Engineer: The target is 3-deoxy-D-manno-octulosonate 8-phosphate phosphatase from [Clostridium] aminophilum.

Target sequence: MMEKIELIVFDIDGVLTDGCITVDADGNELKRINLKDVDAIFELHRRGVRLAAITGEDTRIVDWFEQRFPWEYFYRGNKEKLETLKRIEKDSGVSAKNIAYIGDGKYDVEPLRYAGKGFCPANAIDSARSAADVVLQKNGGEGCIWELIDYLDKKRPCVKALSKTPRWFGVGSAFAGFLVYKVIKVLVRRYQMKRFWKRLY

Starting nanobody, numbered sequentially like the target: QVQLQESGGGLVQAGGSLRLSCAASGNTEYIWLMGWYRQAPGKEREFVAAIFRTGLIRYADSVKGRFTISRDNAKNTVYLQMNSLKPEDTAVYYCASGPGKYWGQGTQVTVSS

In silico complex, binder last:
């Protein structure tokens, strides 16, 4: 039986970024994040998936990543990622079998094996690819996080999708409720995403 | 820099109710998560409840059905309505923000039998 993913733990560089830095003549370092990955992280949050991050970097640009997303746990300047993942397991009360980990580098190998489901981007190093349960089709920073959502959708029974029908005040008709439900569901998702996104920026 | 100010603690009889408040001030625009932890004497601090800016809510199993967390986004204030209080709910209750980055000073809740 397939275990439900309740918590996802992210590496940042090479997963939410392409693993590159751009350096200008003054030595300022820049990173790029794909807005499709931003949308994917908030979609995971909207679905009630818990979010955590572990990064080996402890620079000012990490402040932006820490503040940008609704992390429940965020560890920076941290290369002992397996110990930290076990700490998250304890503090969250989520068993490793219900934790997914996504990473791309040498410090991610042990967490990838330990988590109930390990993911890596297509351009992860060979040892990370060997440790992961799933190698994603896209590279880090190129929209690969949405593939986690696609993974969750393929693992869910189709019957559960029907249980999201909203209650219809004063009307019990399946016909009217179903049509209004479809329209409301689309509008609510668009409204929630827009307001949530705006407030985060 | 975020400052958290708790209020509403006190002494109450078992079965009674209290409402805690936590007002956030400072650079609050990036606060995703606010919540409550509690610490009884000689015990580790434990999670009680949390609410995200989106309205998503989490509770510890020990308080589900008795405690209700809510948020007033306009006031950057989070409330914890505590009903059916038990002596084992006696603790210092701390407001916290983000992934545990900012903490208030705590407010004492004492539930007498």
């Amino acid at each position: 039986m397939m275990e439900k993913i309740e918590l996802i733990v992210f590496d940042i560089d090479g997963v939410l970024t392409d693993g590159c830095i751009t350096v200008d003549a003054d030595g300022n370092e820049l990173k790029r994040i794909n807005l499709k990955d931003v949308d994917a992280i908030f979609e995971l949050h909207r679905r009630g998936v818990r979010l955590a991050a572990i990064t080996g970097e402890d620079t000012r640009i990490v402040d932006w990543f820490e503040q940008r997303f609704p992390w429940e746990y965020f560890y920076r300047g941290n290369k002992e990622k397996l110990e930290t993942l076990k700490r998250i397991e304890k503090d969250s009360g989520v068993s490793a079998k219900n934790i997914a980990y996504i990473g791309d580098g040498k410090y991610d190998v042990e967490p990838l094996r330990y988590a109930g489901k390990g993911f890596c981007p297509a351009n992860a190093i060979d040892s990370a690819r060997s440790a992961a349960d799933v190698v994603l089709q896209k590279n880090g920073g190129e929209g690969c996080i949405w593939e986690l959502i696609d993974y969750l959708d393929k693992k869910r029974p189709c019957v559960k999708a029907l249980s999201k029908t909203p209650r219809w005040f004063g009307v019990g008709s399946a016909f009217a409720g179903f049509l209004v439900y479809k329209v409301i569901k689309v509008l609510v998702r668009r409204y929630q995403m827009k307001r949530f996104w705006k407030r985060l920026y | 820099q975020v400052q958290l100010q708790e209020s509403g603690g006190g002494l109450v009889q078992a079965g009674g109710s209290l409402r805690l408040s936590c007002a956030a001030s400072g650079n609050t625009e990036y606060i995703w998560l606010m919540g409550w932890y509690r610490q009884a004497p000689g015990k580790e601090r434990e999670f009680v409840a949390a609410i995200f800016r989106t309205g998503l809510i989490r509770y510890a199993d020990s308080v589900k059905g008795r405690f209700t967390i809510s948020r007033d986004n306009a006031k950057n204030t989070v409330y914890l309505q505590m009903n059916s209080l038990k002596p084992e709910d006696t603790a210092v209750y701390y407001c916290a923000s983000g992934p545990g980055k900012y903490w208030g000073q705590g407010t004492q809740v004492t539930v007498s039998s």

Analyst: Every structure and binding outcome here is a computed prediction, not a measurement.

Engineer: What happens with E29→D and Y30→S in the binder's CDR1, plus R58→A in CDR2?

Analyst: The design scores below the starting sequence, which remains the incumbent. All three side chains shrink, but the model places neither binder reliably, so contacts cannot explain the drop.

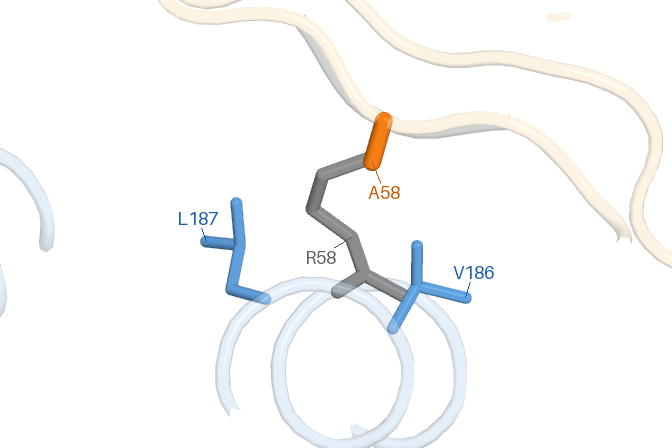
R58→A with target V186 and L187, the old binder overlaid on the new pose; close-ups show old side chains gray, new ones orange and target residues blue. Here and below, any dashes link polar atoms that lie close in one sampled model; only those that persist from model to model count as bonds in the text.

Engineer: And T54→Y in CDR2?

Analyst: It is less likely to bind, by the model. A large aromatic ring replaces a small polar group, and the binder's position stays uncertain.

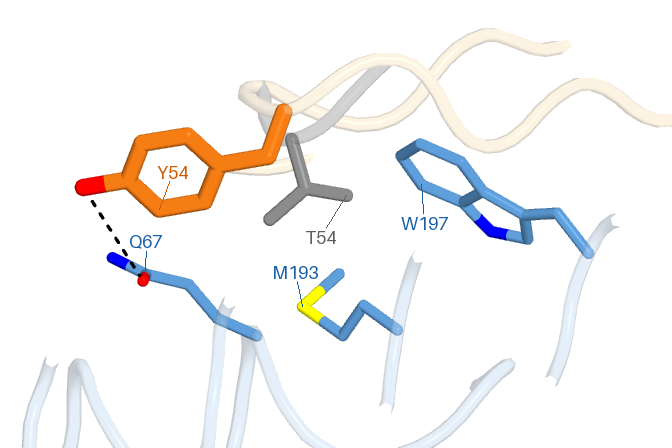
T54→Y with target Q67, M193 and W197, the old binder overlaid on the new pose.

Engineer: What about R58→D?

Analyst: That scores below the incumbent. Reversing this charge yields no dependable interface.

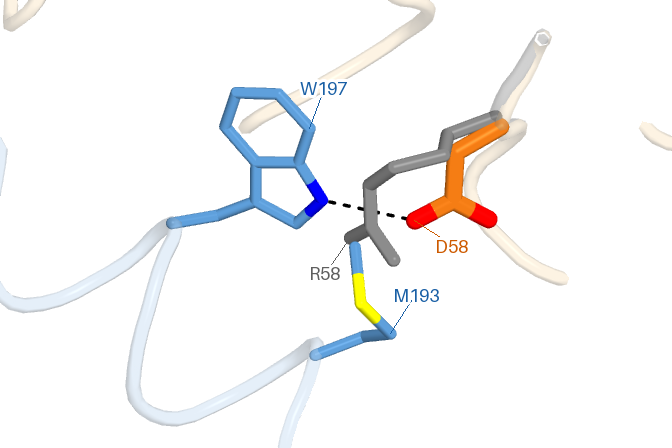
R58→D with target M193 and W197, the old binder overlaid on the new pose.

Engineer: How do T54→V and L56→F fare together?

Analyst: The model makes them less likely to bind. CDR2 becomes more hydrophobic without finding a definite site.

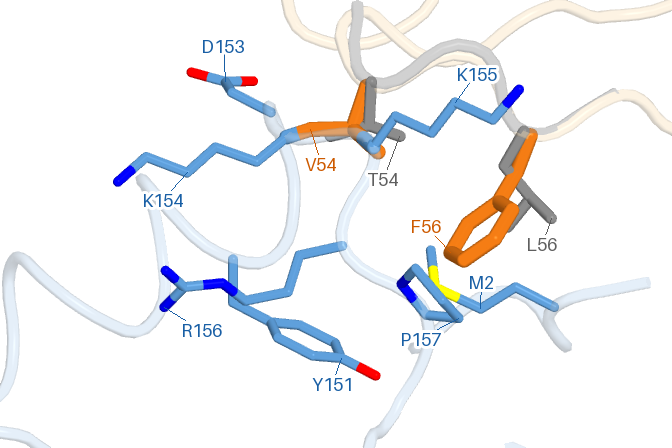
T54→V and L56→F with target Y151, K154, R156 and nearby residues, the old binder overlaid on the new pose.

Engineer: Take R53→Y in CDR2 with P99→A in CDR3.

Analyst: The pair scores below the incumbent. It removes a charge and proline's backbone constraint, but the docking remains unresolved.

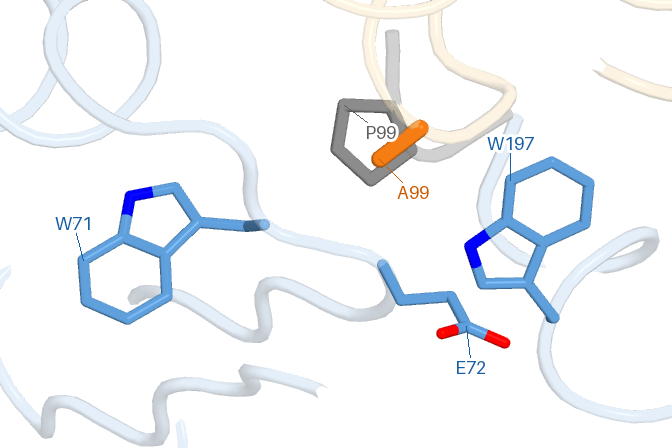
P99→A with target W71, E72 and W197, the old binder overlaid on the new pose.

Engineer: What does F52→R do in CDR2?

Analyst: Binding is less likely, by the model. An aromatic ring gives way to a flexible, charged chain, with no trustworthy contacts to interpret.

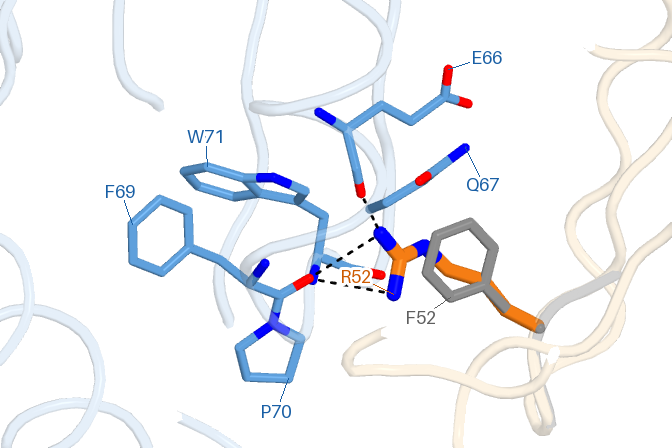
F52→R with target E66, Q67 and F69 to W71, the old binder overlaid on the new pose.

Engineer: And Y30→R, R53→W and T54→I?

Analyst: They score below the incumbent. CDR1 gains a positive charge and CDR2 gains hydrophobic bulk, yet no clear binding mode emerges.

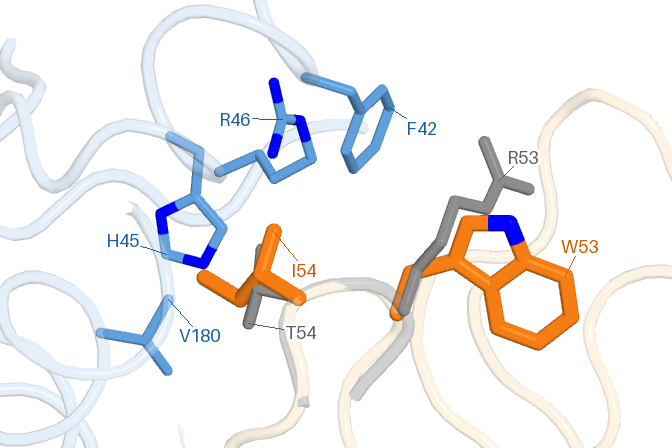
R53→W and T54→I with target F42, H45, R46 and V180, the old binder overlaid on the new pose.

Engineer: What about R53→L with P99→L and K101→Q in CDR3?

Analyst: This design is less likely to bind, by the model. It sheds two positive charges, but its placement is too doubtful to suggest a reason.

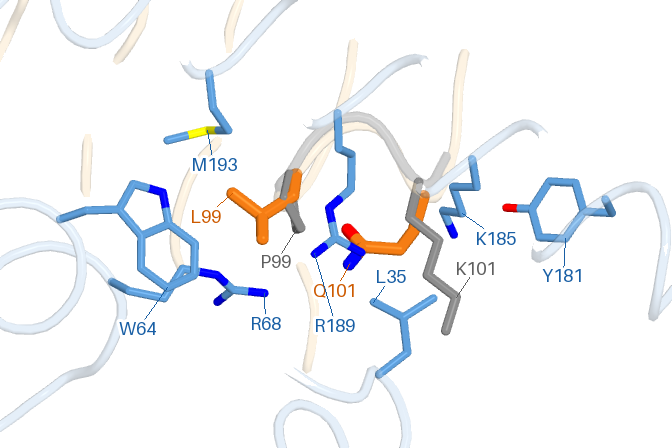
P99→L and K101→Q with target W64, R68, Y181 and nearby residues, the old binder overlaid on the new pose.

Engineer: How about Y30→S, R58→H and, in CDR3, G100→N?

Analyst: It scores far above the starting sequence and becomes the incumbent, with all three replacements carried forward. There is now a well-defined complex. Binder H58 rests against target G48 and R50. Binder N100 lies against target Y73 and Y75 and hydrogen-bonds to the backbone of F74, in a strand. Binder S30 makes no lasting contact.

Engineer: Which replacement is responsible?

Analyst: This design cannot separate them. Histidine may suit target R50 better than a like-charged arginine does, though the alanine and aspartate designs suggest that losing the positive charge is not enough. Asparagine supplies an amide that glycine lacks, well suited to an exposed backbone.

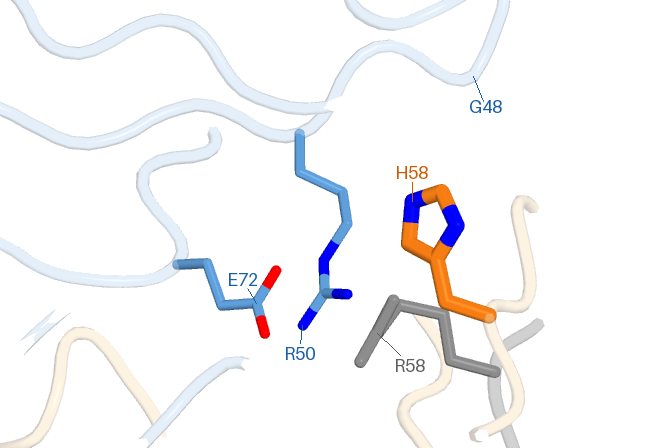
R58→H with target G48, R50 and E72.

Engineer: What happens with N100→F?

Analyst: By the model, it is far less likely to bind than the incumbent. The convincing pose disappears. Phenylalanine might seem a natural neighbour for target Y73 and Y75, but its side chain cannot hydrogen-bond to the F74 backbone. I infer that this spot favors a compact polar group.

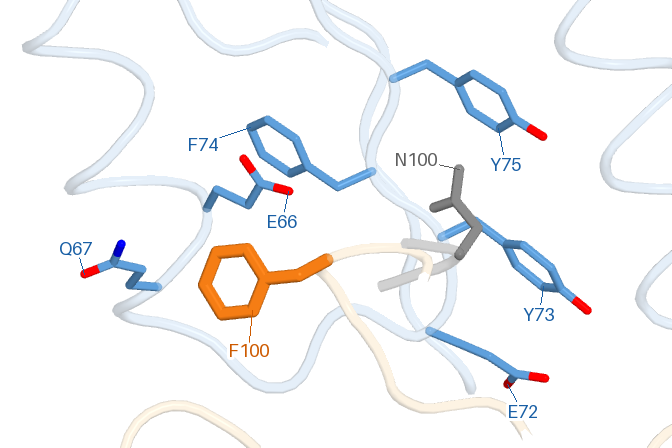
N100→F with target E66, Q67 and E72 to Y75, the variant overlaid on the earlier design's pose.

Engineer: And W32→A in CDR1?

Analyst: That scores far below the incumbent. Binder W32 nestles among target F42, R68, F69 and P70 and hydrogen-bonds to the backbone of Q67 and F69. Alanine keeps no stable contact. Tryptophan's broad ring and hydrogen-bonding capacity probably make it an anchor in this partly aromatic patch.

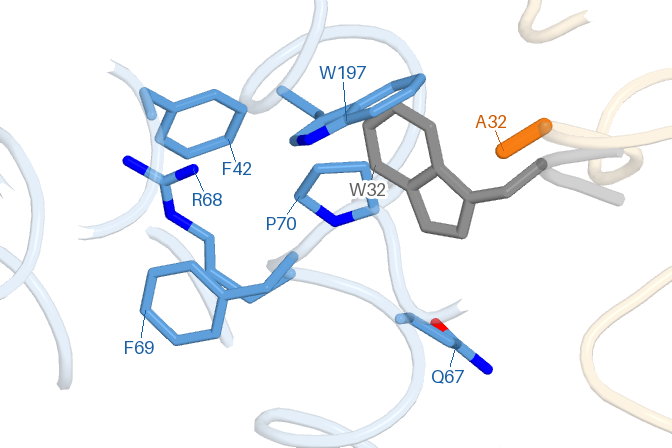
W32→A with target F42, Q67 to P70 and W197.

Engineer: What about its neighbour, L33→V?

Analyst: The design is more likely to bind, by the model, and takes over as incumbent. Binder L33 presses against target E72, whereas V33 only grazes W71. A shorter hydrophobic side chain may ease crowding beside the charged glutamate, although the contacts alone do not establish that.

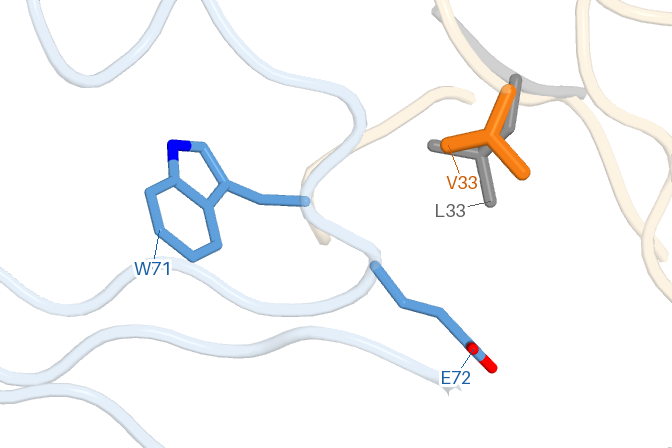
L33→V with target W71 and E72.

Engineer: How do L56→I and P99→G fare?

Analyst: They score above the incumbent, and both are kept. Binder position 56 holds on to target H45 and trades G48 for R46. Binder P99 sits against target E66, W71, Y73 and F74; G99 gives up that packing and makes a backbone-to-backbone hydrogen bond with E72. Binder N100 also loses touch with target Y73.

Glycine has the backbone NH that proline lacks, and more freedom to bend, which may let CDR3 align with the target's main chain. The gain could come from either replacement or both.

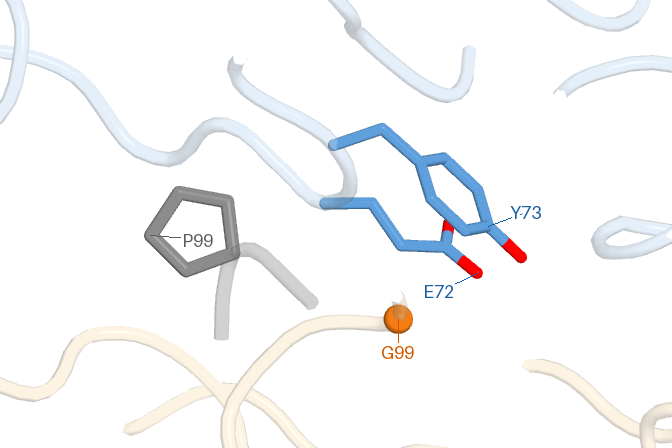
P99→G with target E72 and Y73, the old binder overlaid on the new pose.

Engineer: Take W32→V with I56→H.

Analyst: The model rates that far less likely to bind, and the binder shifts. Binder V32 keeps only target P70, losing tryptophan's other packing and both backbone hydrogen bonds. Binder H56 leaves target H45, contacts R46 and G48, and hydrogen-bonds to the R46 backbone. Given the alanine result, losing W32 is the likelier cause, though histidine is not tested alone.

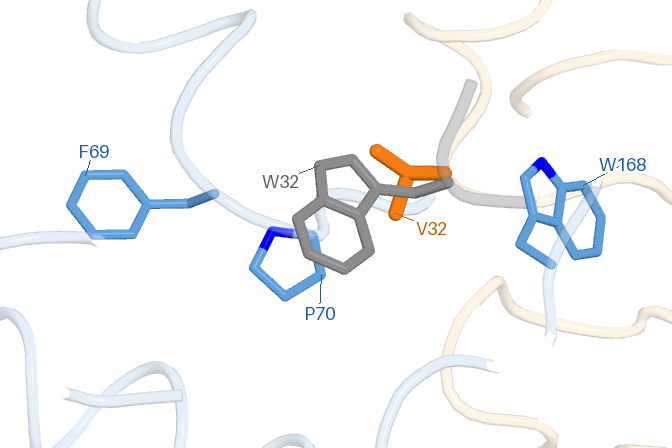
W32→V with target F69, P70 and W168, the old binder overlaid on the new pose.

Engineer: And S30→Y, I56→W and K101→N?

Analyst: Together they score far below the incumbent, with a changed pose. Binder Y30 gains contact with target Q67, and W56 meets target H45 and G48 instead of H45 and R46. Binder K101's salt bridge to target E66 becomes a hydrogen bond from N101. Binder N100 regains target Y73 but loses its bond to the F74 backbone. Added bulk and the lost charge pair may both disturb the fit.

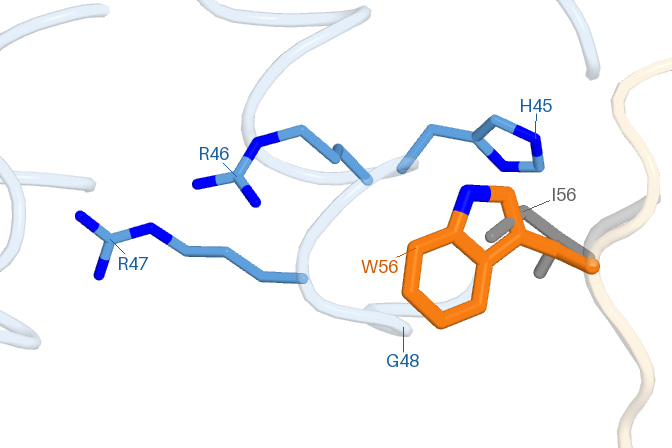
I56→W with target H45 to G48, the old binder overlaid on the new pose.

Engineer: What happens with T54→G and N100→R?

Analyst: Predicted binding is far less likely than for the incumbent. Binder T54 touches and hydrogen-bonds to target H45, and glycine does neither. Binder R100 reaches target Y73 and forms a salt bridge with D91, giving up asparagine's Y75 contact and F74 backbone bond. The pose moves, and binder G99 loses its bond to target E72. The new salt bridge apparently cannot offset these losses, which may stem from either replacement.

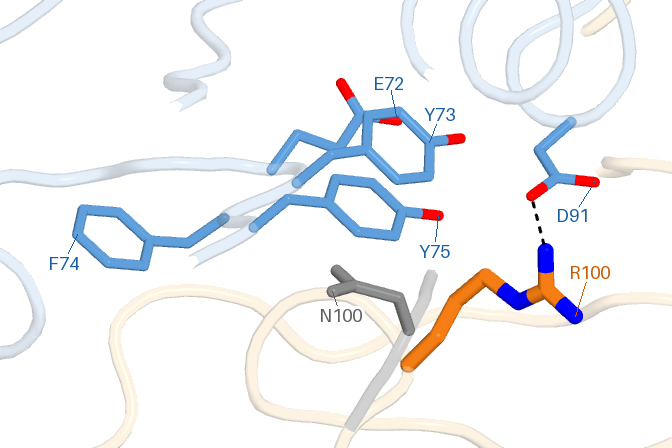
N100→R with target E72 to Y75 and D91.

Engineer: What about T54→V with I56→Y?

Analyst: It scores below the incumbent. Binder V54 still touches target H45 but lacks threonine's hydroxyl for the hydrogen bond. Binder Y56 moves from target H45 and R46 to R47 and G48. As the pose shifts, binder Y37 gains packing with target Y73, and binder F52 trades target P70 for G48 and V49. Binder W32 loses target R68 and its bond to the F69 backbone. Changes in CDR2 thus seem able to loosen the CDR1 anchor.

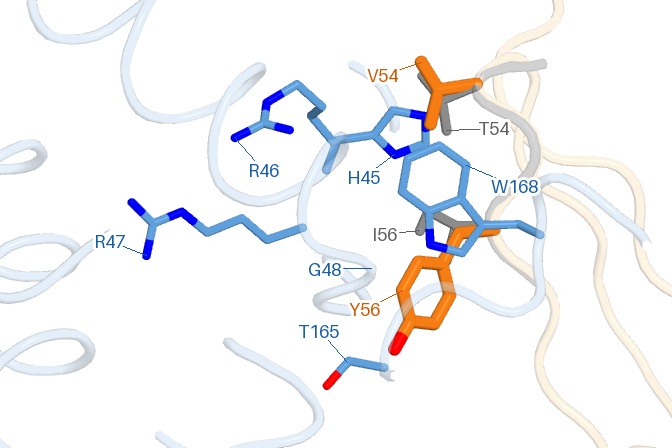
T54→V and I56→Y with target H45 to G48, T165 and W168, the old binder overlaid on the new pose.

Engineer: Which design is best overall?

Analyst: The one carrying Y30→S, L33→V, L56→I, R58→H, P99→G and G100→N. It scores far above the start, and its interface is predicted with confidence.

Final sequence: QVQLQESGGGLVQAGGSLRLSCAASGNTESIWVMGWYRQAPGKEREFVAAIFRTGIIHYADSVKGRFTISRDNAKNTVYLQMNSLKPEDTAVYYCASGGNKYWGQGTQVTVSS

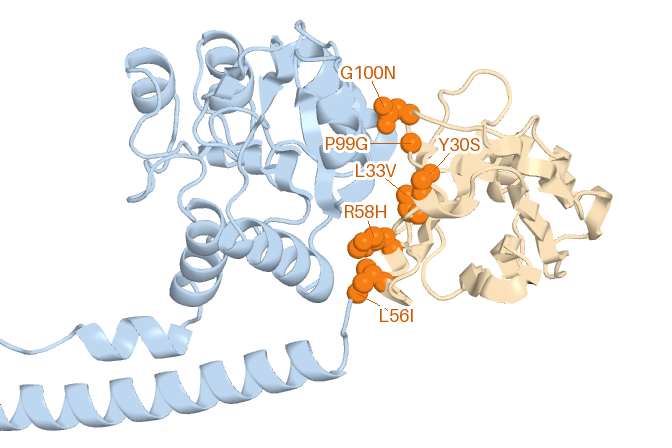
The whole final complex, target pale blue and binder pale orange, with side chains that differ from the start as orange spheres.

Engineer: What does this target want from a binder?

Analyst: The predictions favor tryptophan at binder position 32, against target F42 and the Q67 to P70 stretch, and asparagine at 100, bonded to the target F74 backbone. These have the clearest support, from single replacements, as does valine over leucine at 33.

With less certainty, they favor a flexible binder G99 paired with the target E72 backbone and a positive K101 facing target E66. In CDR2, they favor a small hydroxyl-bearing T54 at target H45, an aliphatic I56 at target H45 and R46, and H58 at target G48 and R50.

Other modelled contacts go untested in this pose. Binder F52 lies against target H45, P70 and E72. In the binder's framework, Y37 hydrogen-bonds to target Y73, E44 forms a salt bridge with target K90, and F47 rests on target R50 and S92.

The predictions argue against shrinking binder W32 or putting bulky residues at 100. More tentatively, they disfavor large rings at 56, losing the hydroxyl at 54 and removing the charge at 101. New contacts elsewhere do not appear to repay the loss of hydrogen bonds to the target's backbone.